The target was an ACT domain-containing protein from Flavobacteriales.

Target sequence: MKMKWLISVSQGSIHKVTESLEKKGVKVLDVLEMINVIIVEPDNSLVSEIKAIEGVENVEEERNINI

Starting nanobody binder (both chains numbered sequentially): QVQLQESGGGLVQPGGSLRLSCAASGRLSDDYYSSWFRQAPGKEREFVAVASSRSGATFYADSVQGRFTVSRDDAKNTVYLQMNSLKPEDTAVYYCAILELLSSGGQKVYWGQGTQVTVSS

This is the structural model for those sequences.
Amino acid sequence: MKMKWLISVSQGSIHKVTESLEKKGVKVLDVLEMINVIIVEPDNSLVSEIKAIEGVENVEEERNINI
Amino acid sequence: QVQLQESGGGLVQPGGSLRLSCAASGRLSDDYYSSWFRQAPGKEREFVAVASSRSGATFYADSVQGRFTVSRDDAKNTVYLQMNSLKPEDTAVYYCAILELLSSGGQKVYWGQGTQVTVSS
Repeated sequence: MKMKWLISVSQGSIHKVTESLEKKGVKVLDVLEMINVIIVEPDNSLVSEIKAIEGVENVEEERNINI
Repeated sequence: QVQLQESGGGLVQPGGSLRLSCAASGRLSDDYYSSWFRQAPGKEREFVAVASSRSGATFYADSVQGRFTVSRDDAKNTVYLQMNSLKPEDTAVYYCAILELLSSGGQKVYWGQGTQVTVSS
């Protein structure tokens, strides 16, 4: 099973952030515009670049139950 | 359509626990995200947690990681937020939201009315 990443974005920035992700070669899986969330395939080589995109508030890994 | 009813909020002491419920009335597709947001007085609404119905994957904001857990009961059409080790900073109105992915490629979102959580000694 492939993990996914969740990118939370500031209000009004989701389209700009999505565009920036695609330009960087990040594979965007879902754009959840109405809740300001983008789901992407992980790419550890781009984590710092993704976090630096204007409008990105957080990057979280897909998780199951943590004990 | 789908209506959401939140419950389980209240007043609790620091270190305490609460379990929020979000009951959905109506039929949801097989492909949706269930989520929780919160808004403290004078602040913008912020992301708390989201879960995928299809994969069961969950995501949490850094501020709640390790303390909050999302779960669901498909038979009851209800999503839960278990909140442990509560802090005064968790005081907010908590909103449930369900984002439904449509086969046509569109999205539909449903919001609850909110439930107050107050963490205070």

All structures and effects described here were computed from models of the binding interface, and none was measured.

The first variant combined p.Thr58Asp in CDR2 with p.Val109Gly in CDR3 and was predicted to strengthen binding. Asp58 kept the backbone-to-backbone hydrogen bond with target Arg63, although it lost the threonine's additional bond to that backbone. Gly109 gave up most of the valine's contact with target Met34, while binder Trp111 came to rest against Met34 and Ile35. Binder Tyr33 gained packing on target Asp30, whereas contacts with target Glu60 and between binder Leu99 and target Ile35 were lost. An acid beside an arginine and more room for Trp111 were both plausible benefits, but their shares could not be separated. This variant became the parent sequence.

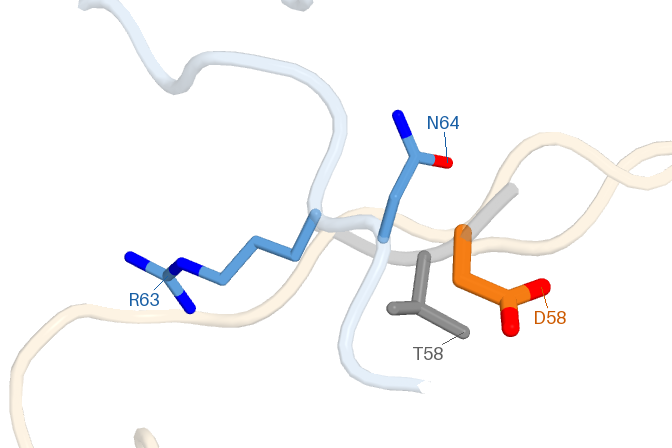
The p.Thr58Asp site beside target Arg63 and Asn64, with the old side chain in gray, the new one in orange and target residues in blue. These views use one predicted model apiece and draw its polar contacts as dashes; the text counts only contacts that most of the models share.

The CDR2 mutation p.Arg54Phe gave a poorer predicted binder. The arginine had only grazed target Asp30, whereas the phenylalanine packed against target Glu62 in a shifted pose. Binder Leu99 regained target Ile35, but binder Tyr33 and Tyr60 lost their packing on target Ile39 and Arg63, respectively. The new contact apparently did not repay this displacement, and the mutation was discarded.

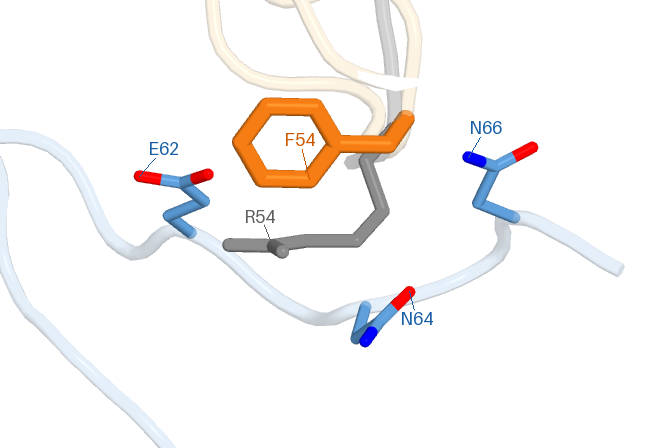
The p.Arg54Phe site with target Glu62, Asn64 and Asn66, the old binder superimposed on the new pose.

Also in CDR2, p.Phe59Trp was predicted to strengthen binding. The phenylalanine had lain against target Lys4, Trp5, Leu6, Ile39, Glu61 and Glu62. Tryptophan covered much the same surface, exchanging Trp5 for Glu60, and added a hydrogen bond to the backbone of Lys4. An indole offers both a broad face and an NH donor, which probably suited this mixture of hydrophobic side chains and exposed backbone. Trp59 was carried forward.

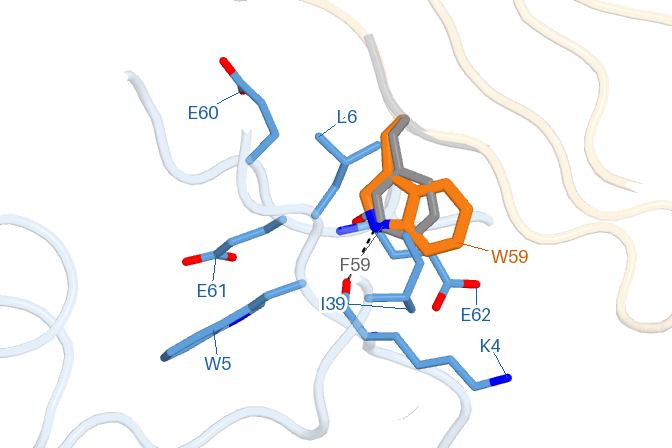
The p.Phe59Trp site among target Lys4, Trp5, Leu6, Ile39, Glu60, Glu61 and Glu62.

With p.Ser35Ala in CDR1, predicted binding was essentially unchanged. Both side chains made only glancing contact with target Ile35, suggesting that the serine hydroxyl contributed little. The parent sequence kept its serine.

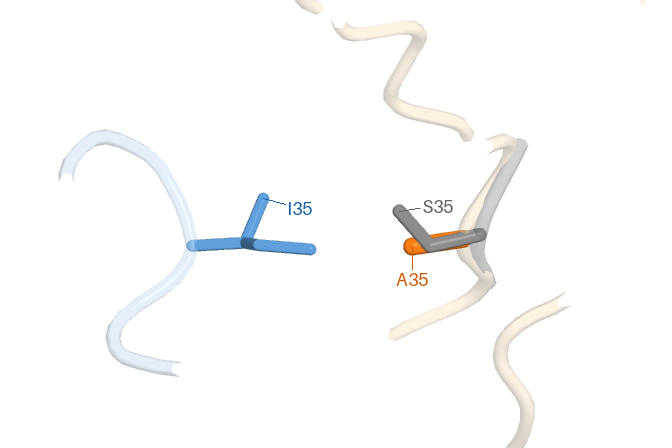
The p.Ser35Ala site next to target Ile35.

The CDR2 mutation p.Trp59Ser was predicted to weaken binding severely. Serine formed a hydrogen bond with target Ser8, but the tryptophan's extensive packing and its bond to the target Lys4 backbone disappeared. The pose shifted: binder Tyr33 left target Asp30 for Leu6 and Ile35, binder Ser35 met target Ile35, and binder Phe47 lost target Leu6. A large ring at position 59 thus seemed to anchor the orientation of the whole nanobody, and Trp59 was retained.

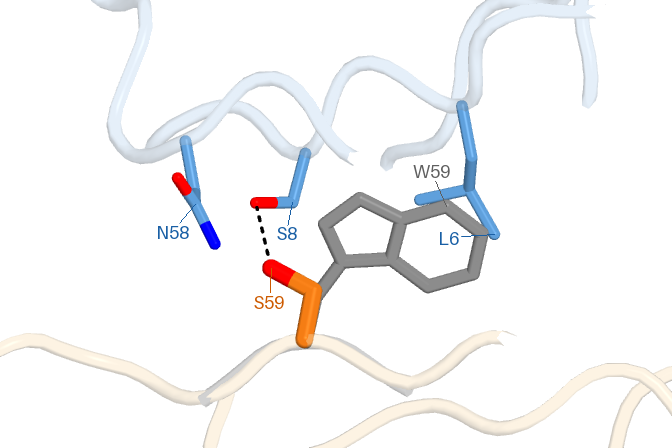
The p.Trp59Ser site with target Leu6, Ser8 and Asn58, the old binder superimposed on the new pose.

Shortening a CDR3 side chain through p.Leu99Val produced a better predicted binder. Leucine had packed on target Leu32 and Met34, whereas valine packed on Met34 and Ile35. The contact remained hydrophobic but moved along the target loop, where the compact, β-branched side chain may have fitted more comfortably. Val99 entered the parent sequence.

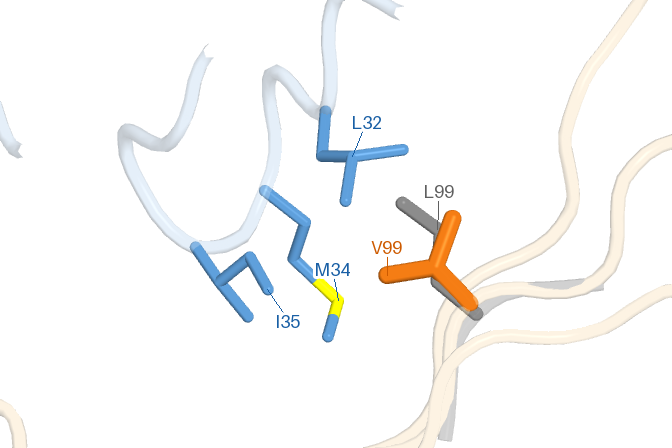
The p.Leu99Val site facing target Leu32, Met34 and Ile35.

At the same position, p.Val99His made a much poorer predicted binder. Histidine kept the valine's contacts with target Met34 and Ile35, reached Leu32 and formed a hydrogen bond to the Met34 backbone, so the contacts alone did not explain the loss. Burying a larger, polar ring among hydrophobic side chains may have cost more than the bond returned. Valine stayed in place.

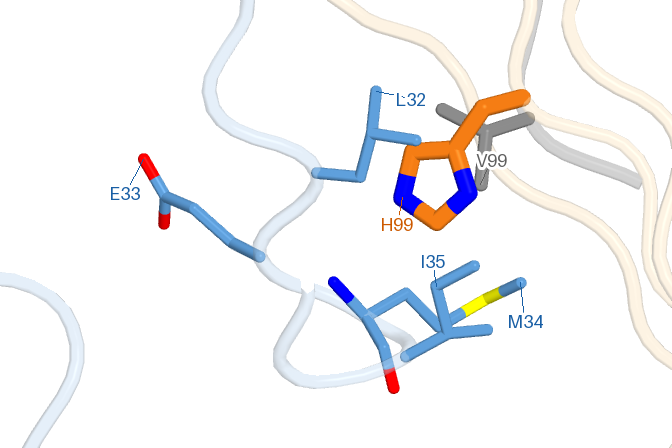
The p.Val99His site alongside target Leu32, Glu33, Met34 and Ile35.

Together, the CDR2 mutations p.Val50Leu, p.Arg54Lys and p.Ser55Asp were predicted to strengthen binding. Leu50 kept the valine's contact with target Leu6 and extended to Leu32. Asp55 formed a salt bridge with target Lys4, which the serine had scarcely reached, while neither arginine nor lysine at position 54 held a steady contact. Elsewhere, binder Gln107 gained a hydrogen bond to the target Glu33 backbone, and binder Val99 lost target Met34. Fuller hydrophobic packing and the charge pair were both reasonable explanations, though this variant could not distinguish them. All three mutations passed into the parent sequence.

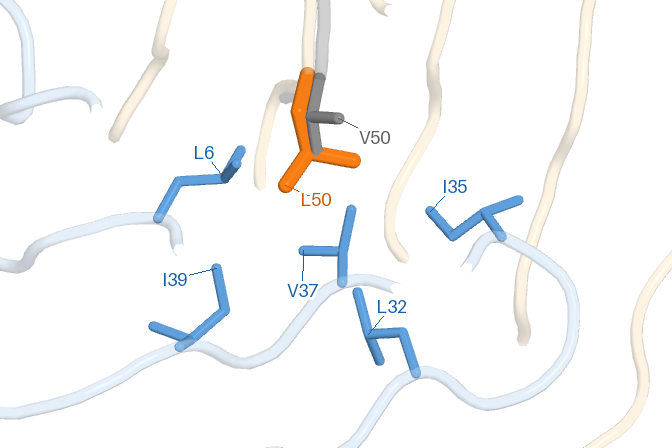
The p.Val50Leu site with target Leu6, Leu32, Ile35, Val37 and Ile39.

In CDR1, p.Tyr33Ile sharply weakened predicted binding. The tyrosine had hydrogen-bonded to target Asp30 and packed on Asp30, Leu32 and Ile39; isoleucine kept only Leu32. Binder Leu50 also lost target Leu32, and binder Gln107 its bond to the target Glu33 backbone, although binder Phe47 gained target Glu60. Hydrophobicity without the tyrosine's reach and hydroxyl appeared insufficient, and the mutation was rejected.

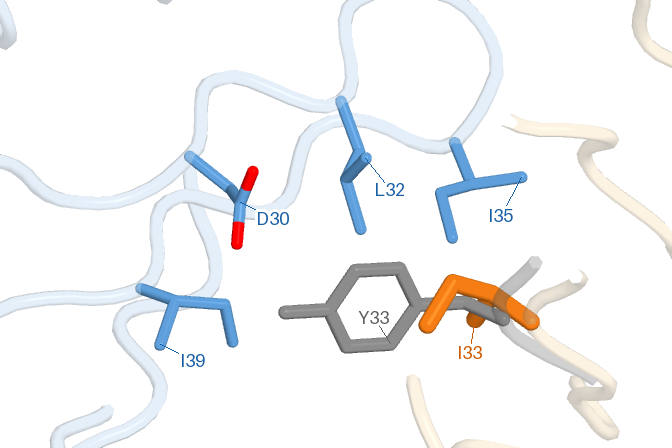
The p.Tyr33Ile site with target Asp30, Leu32, Ile35 and Ile39.

A far poorer predicted binder resulted from p.Ser35Leu in CDR1. Leucine packed against target Ile35, which serine had merely brushed, but the binder's framework residues Phe37 and Trp111 both lost their hold on that isoleucine, and binder Leu50 lost target Leu32. Since alanine had been tolerated, the likely problem was bulk in a space that target Ile35 needed to occupy. Ser35 was kept.

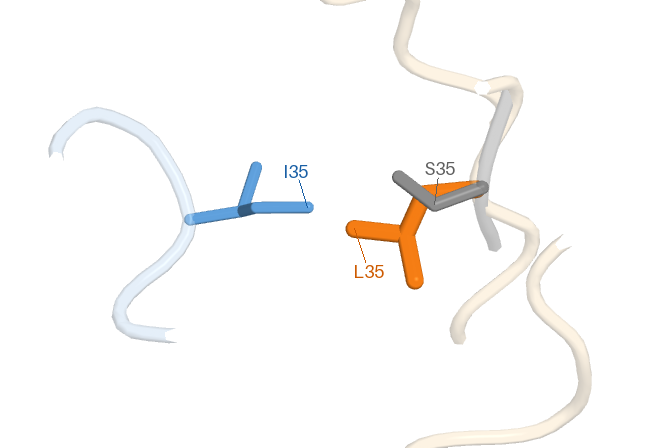
The p.Ser35Leu site beside target Ile35.

The CDR1 mutation p.Tyr33Trp was predicted to weaken binding. Tryptophan preserved the packing on target Asp30, Leu32 and Ile39 but made no hydrogen bond to Asp30, and binder Gln107 lost its bond to the target Glu33 backbone. The penalty was smaller than with isoleucine, consistent with the ring and the hydroxyl of tyrosine each contributing. The parent sequence was unaltered.

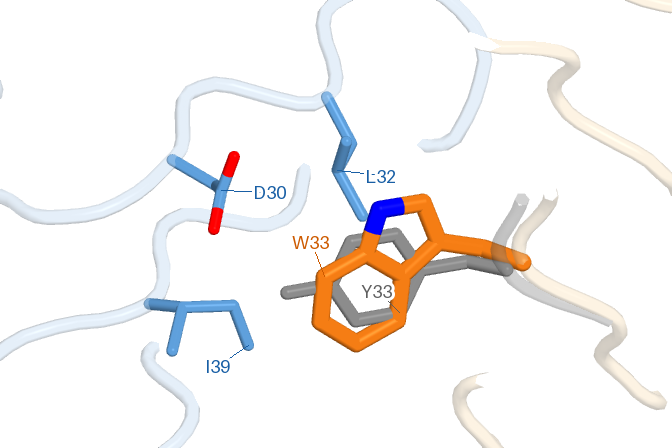
The p.Tyr33Trp site against target Asp30, Leu32 and Ile39.

Pairing p.Asp58Asn in CDR2 with p.Val99Pro in CDR3 yielded a poorer predicted binder. In the parent sequence, Asp58 packed on target Arg63 and formed a salt bridge with it; the neutral asparagine kept only the backbone hydrogen bond. Pro99 added target Leu32 and Met34 to the valine's contact with Ile35, and binder Leu101 reached target Asp30. However, binder Gln107 lost its bonds to the backbone of target Val31 and Glu33, and binder Leu50 lost target Leu32. The missing charge, a proline-induced change in CDR3, or both could have been responsible. Neither mutation was adopted.

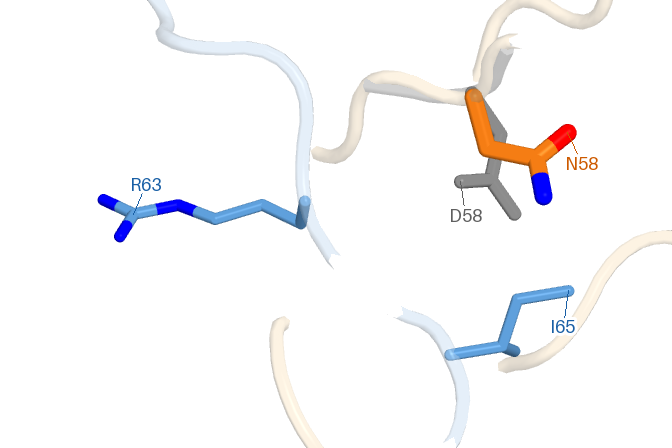
The p.Asp58Asn site near target Arg63 and Ile65.

Predicted binding also fell with p.Tyr33Glu in CDR1. Glutamate packed only on target Leu32, giving up the tyrosine's contacts with Asp30 and Ile39. Binder Leu50 lost target Leu32, while binder Phe47 gained target Glu60. A carboxylate would normally be unable to donate a hydrogen bond to Asp30 and might repel it, although the contacts did not clearly show why glutamate fared less badly than isoleucine. Tyrosine was retained.

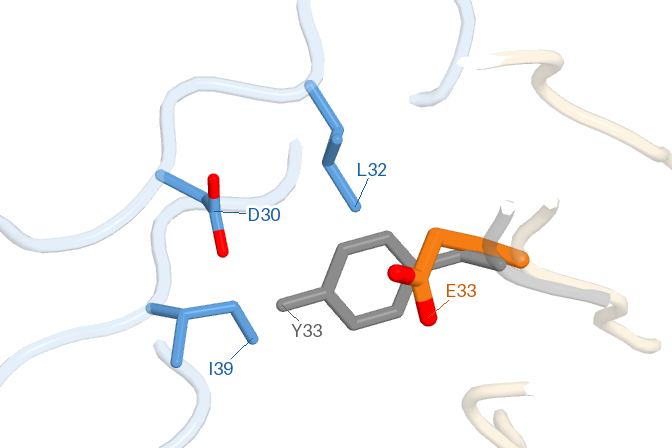
The p.Tyr33Glu site with target Asp30, Leu32 and Ile39.

The variant carrying p.Tyr33Ser in CDR1 and p.Ile98Pro in CDR3 was a much poorer predicted binder. Ser33 kept none of the tyrosine's contacts, presumably because its hydroxyl lay on too short a side chain, and binder Leu50 again lost target Leu32. Position 98 hardly touched target Met34 with either residue. The loss of tyrosine matched the earlier results, but an effect of proline on the loop could not be excluded. Both mutations were dropped.

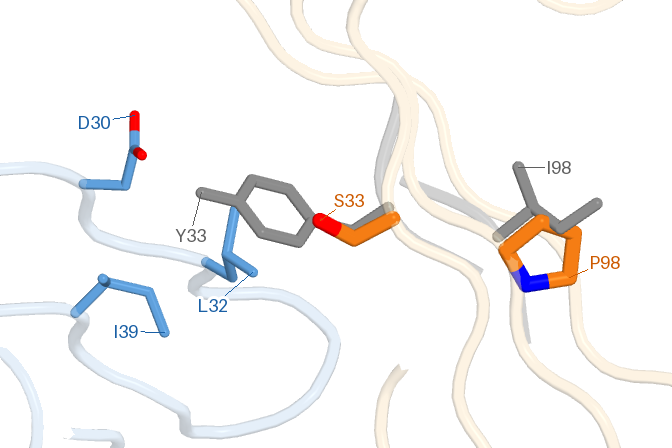
The variant with p.Tyr33Ser and p.Ile98Pro, shown with target Asp30, Leu32 and Ile39.

In CDR2, p.Asp55Gln was predicted to weaken binding. The salt bridge with target Lys4 became a hydrogen bond from a neutral side chain, and binder Leu50 lost target Leu32. This suggested that the negative charge mattered beyond simple polarity, and Asp55 remained.

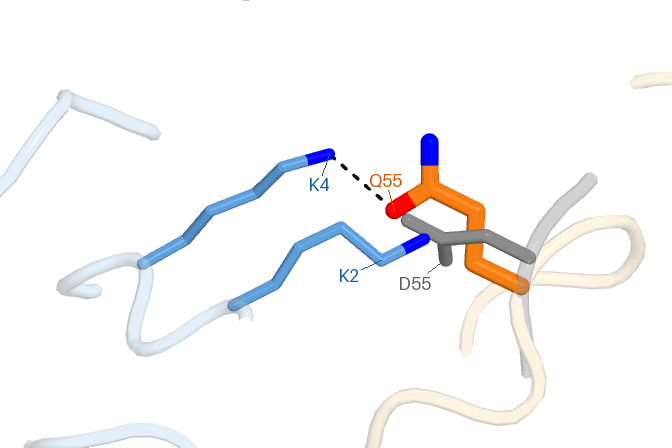
The p.Asp55Gln site near target Lys2 and Lys4.

Combining p.Tyr33Phe in CDR1, p.Val99-retaining CDR3 mutation p.Tyr110Leu and p.Leu50Tyr in CDR2 greatly weakened predicted binding. No reliable pose emerged, so the new contacts could not be described. In the parent sequence, Tyr33 had bonded to target Asp30, Leu50 had packed on target Leu6 and Leu32, and Tyr110 had only skimmed target Met34. Removal of the hydroxyl at position 33 and crowding at position 50 were possible causes, but no single mutation could be blamed. The variant was set aside.

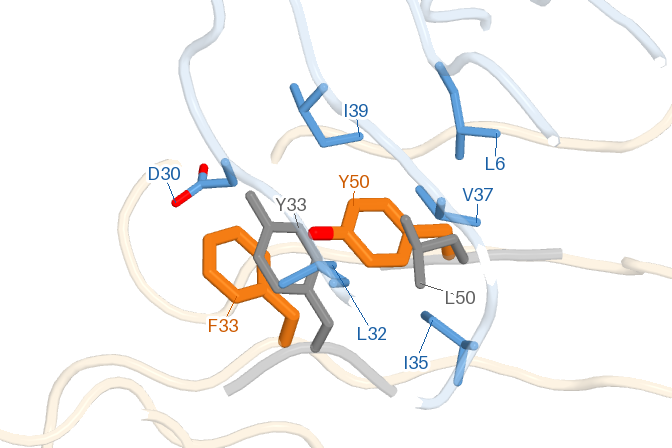
The p.Leu50Tyr and p.Tyr33Phe sites with target Leu6, Asp30, Leu32, Ile35, Val37 and Ile39.

The CDR2 mutation p.Asp55Trp gave a poorer predicted binder. Tryptophan packed on target Lys4 and Leu29 and hydrogen-bonded to Asp30, and binder Phe68 gained a backbone hydrogen bond with target Arg63. The salt bridge to Lys4 was gone, however, as was the contact between binder Leu50 and target Leu32. As with glutamine, neutral contacts seemed not to replace the charge pair, and the aspartate was kept.

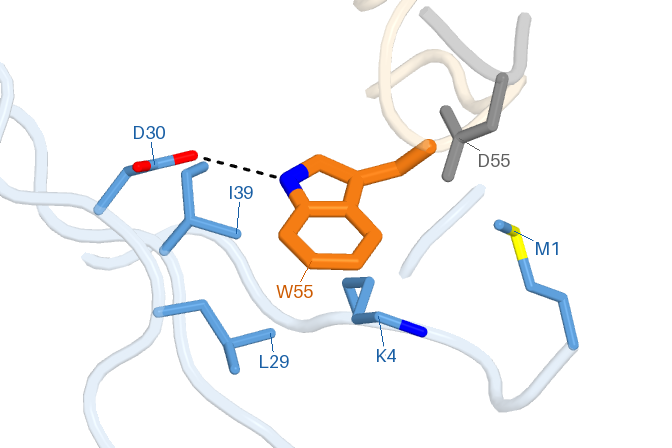
The p.Asp55Trp site among target Met1, Lys4, Leu29, Asp30 and Ile39.

The best design overall carried p.Val50Leu, p.Arg54Lys, p.Ser55Asp, p.Thr58Asp, p.Phe59Trp, p.Leu99Val and p.Val109Gly. It was a far better predicted binder than the starting nanobody, and its interface was modelled with confidence.

Final sequence: QVQLQESGGGLVQPGGSLRLSCAASGRLSDDYYSSWFRQAPGKEREFVALASSKDGADWYADSVQGRFTVSRDDAKNTVYLQMNSLKPEDTAVYYCAIVELLSSGGQKGYWGQGTQVTVSS

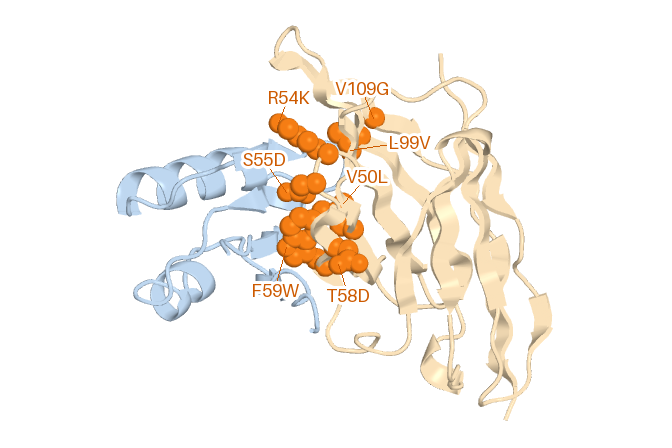
The final complex, with the target in pale blue, the binder in pale orange and the side chains that differ from the start as orange spheres.

Overall, the predictions favored a binder that covered the target's hydrophobic strand residues and adjoining loop while pairing with the charges around them. Two aromatic binder positions were central. Position 59 did best with tryptophan, which lay across target Leu6 and Ile39 and bonded to the Lys4 backbone. Position 33 did best with tyrosine, which packed on target Leu32 and Ile39 and bonded to Asp30. Aspartate was favored at binder position 55, opposite target Lys4, and probably at 58, opposite target Arg63, although the latter was never changed alone.

Around these, the preferred design used modest aliphatic side chains: Leu50 against target Leu6 and Leu32, and Val99 against target Ile35. Binder Phe37, Phe47 and Trp111 completed the hydrophobic cover, Gln107 bonded to the backbone of target Val31 and Glu33, and position 35 needed to stay small. The predictions disfavored replacing binder Tyr33, cutting position 59 down to serine, removing the charge at 55, or introducing leucine at 35, phenylalanine at 54 or histidine at 99. A side chain that made new contacts often still lowered predicted binding, particularly when its neighbors lost theirs.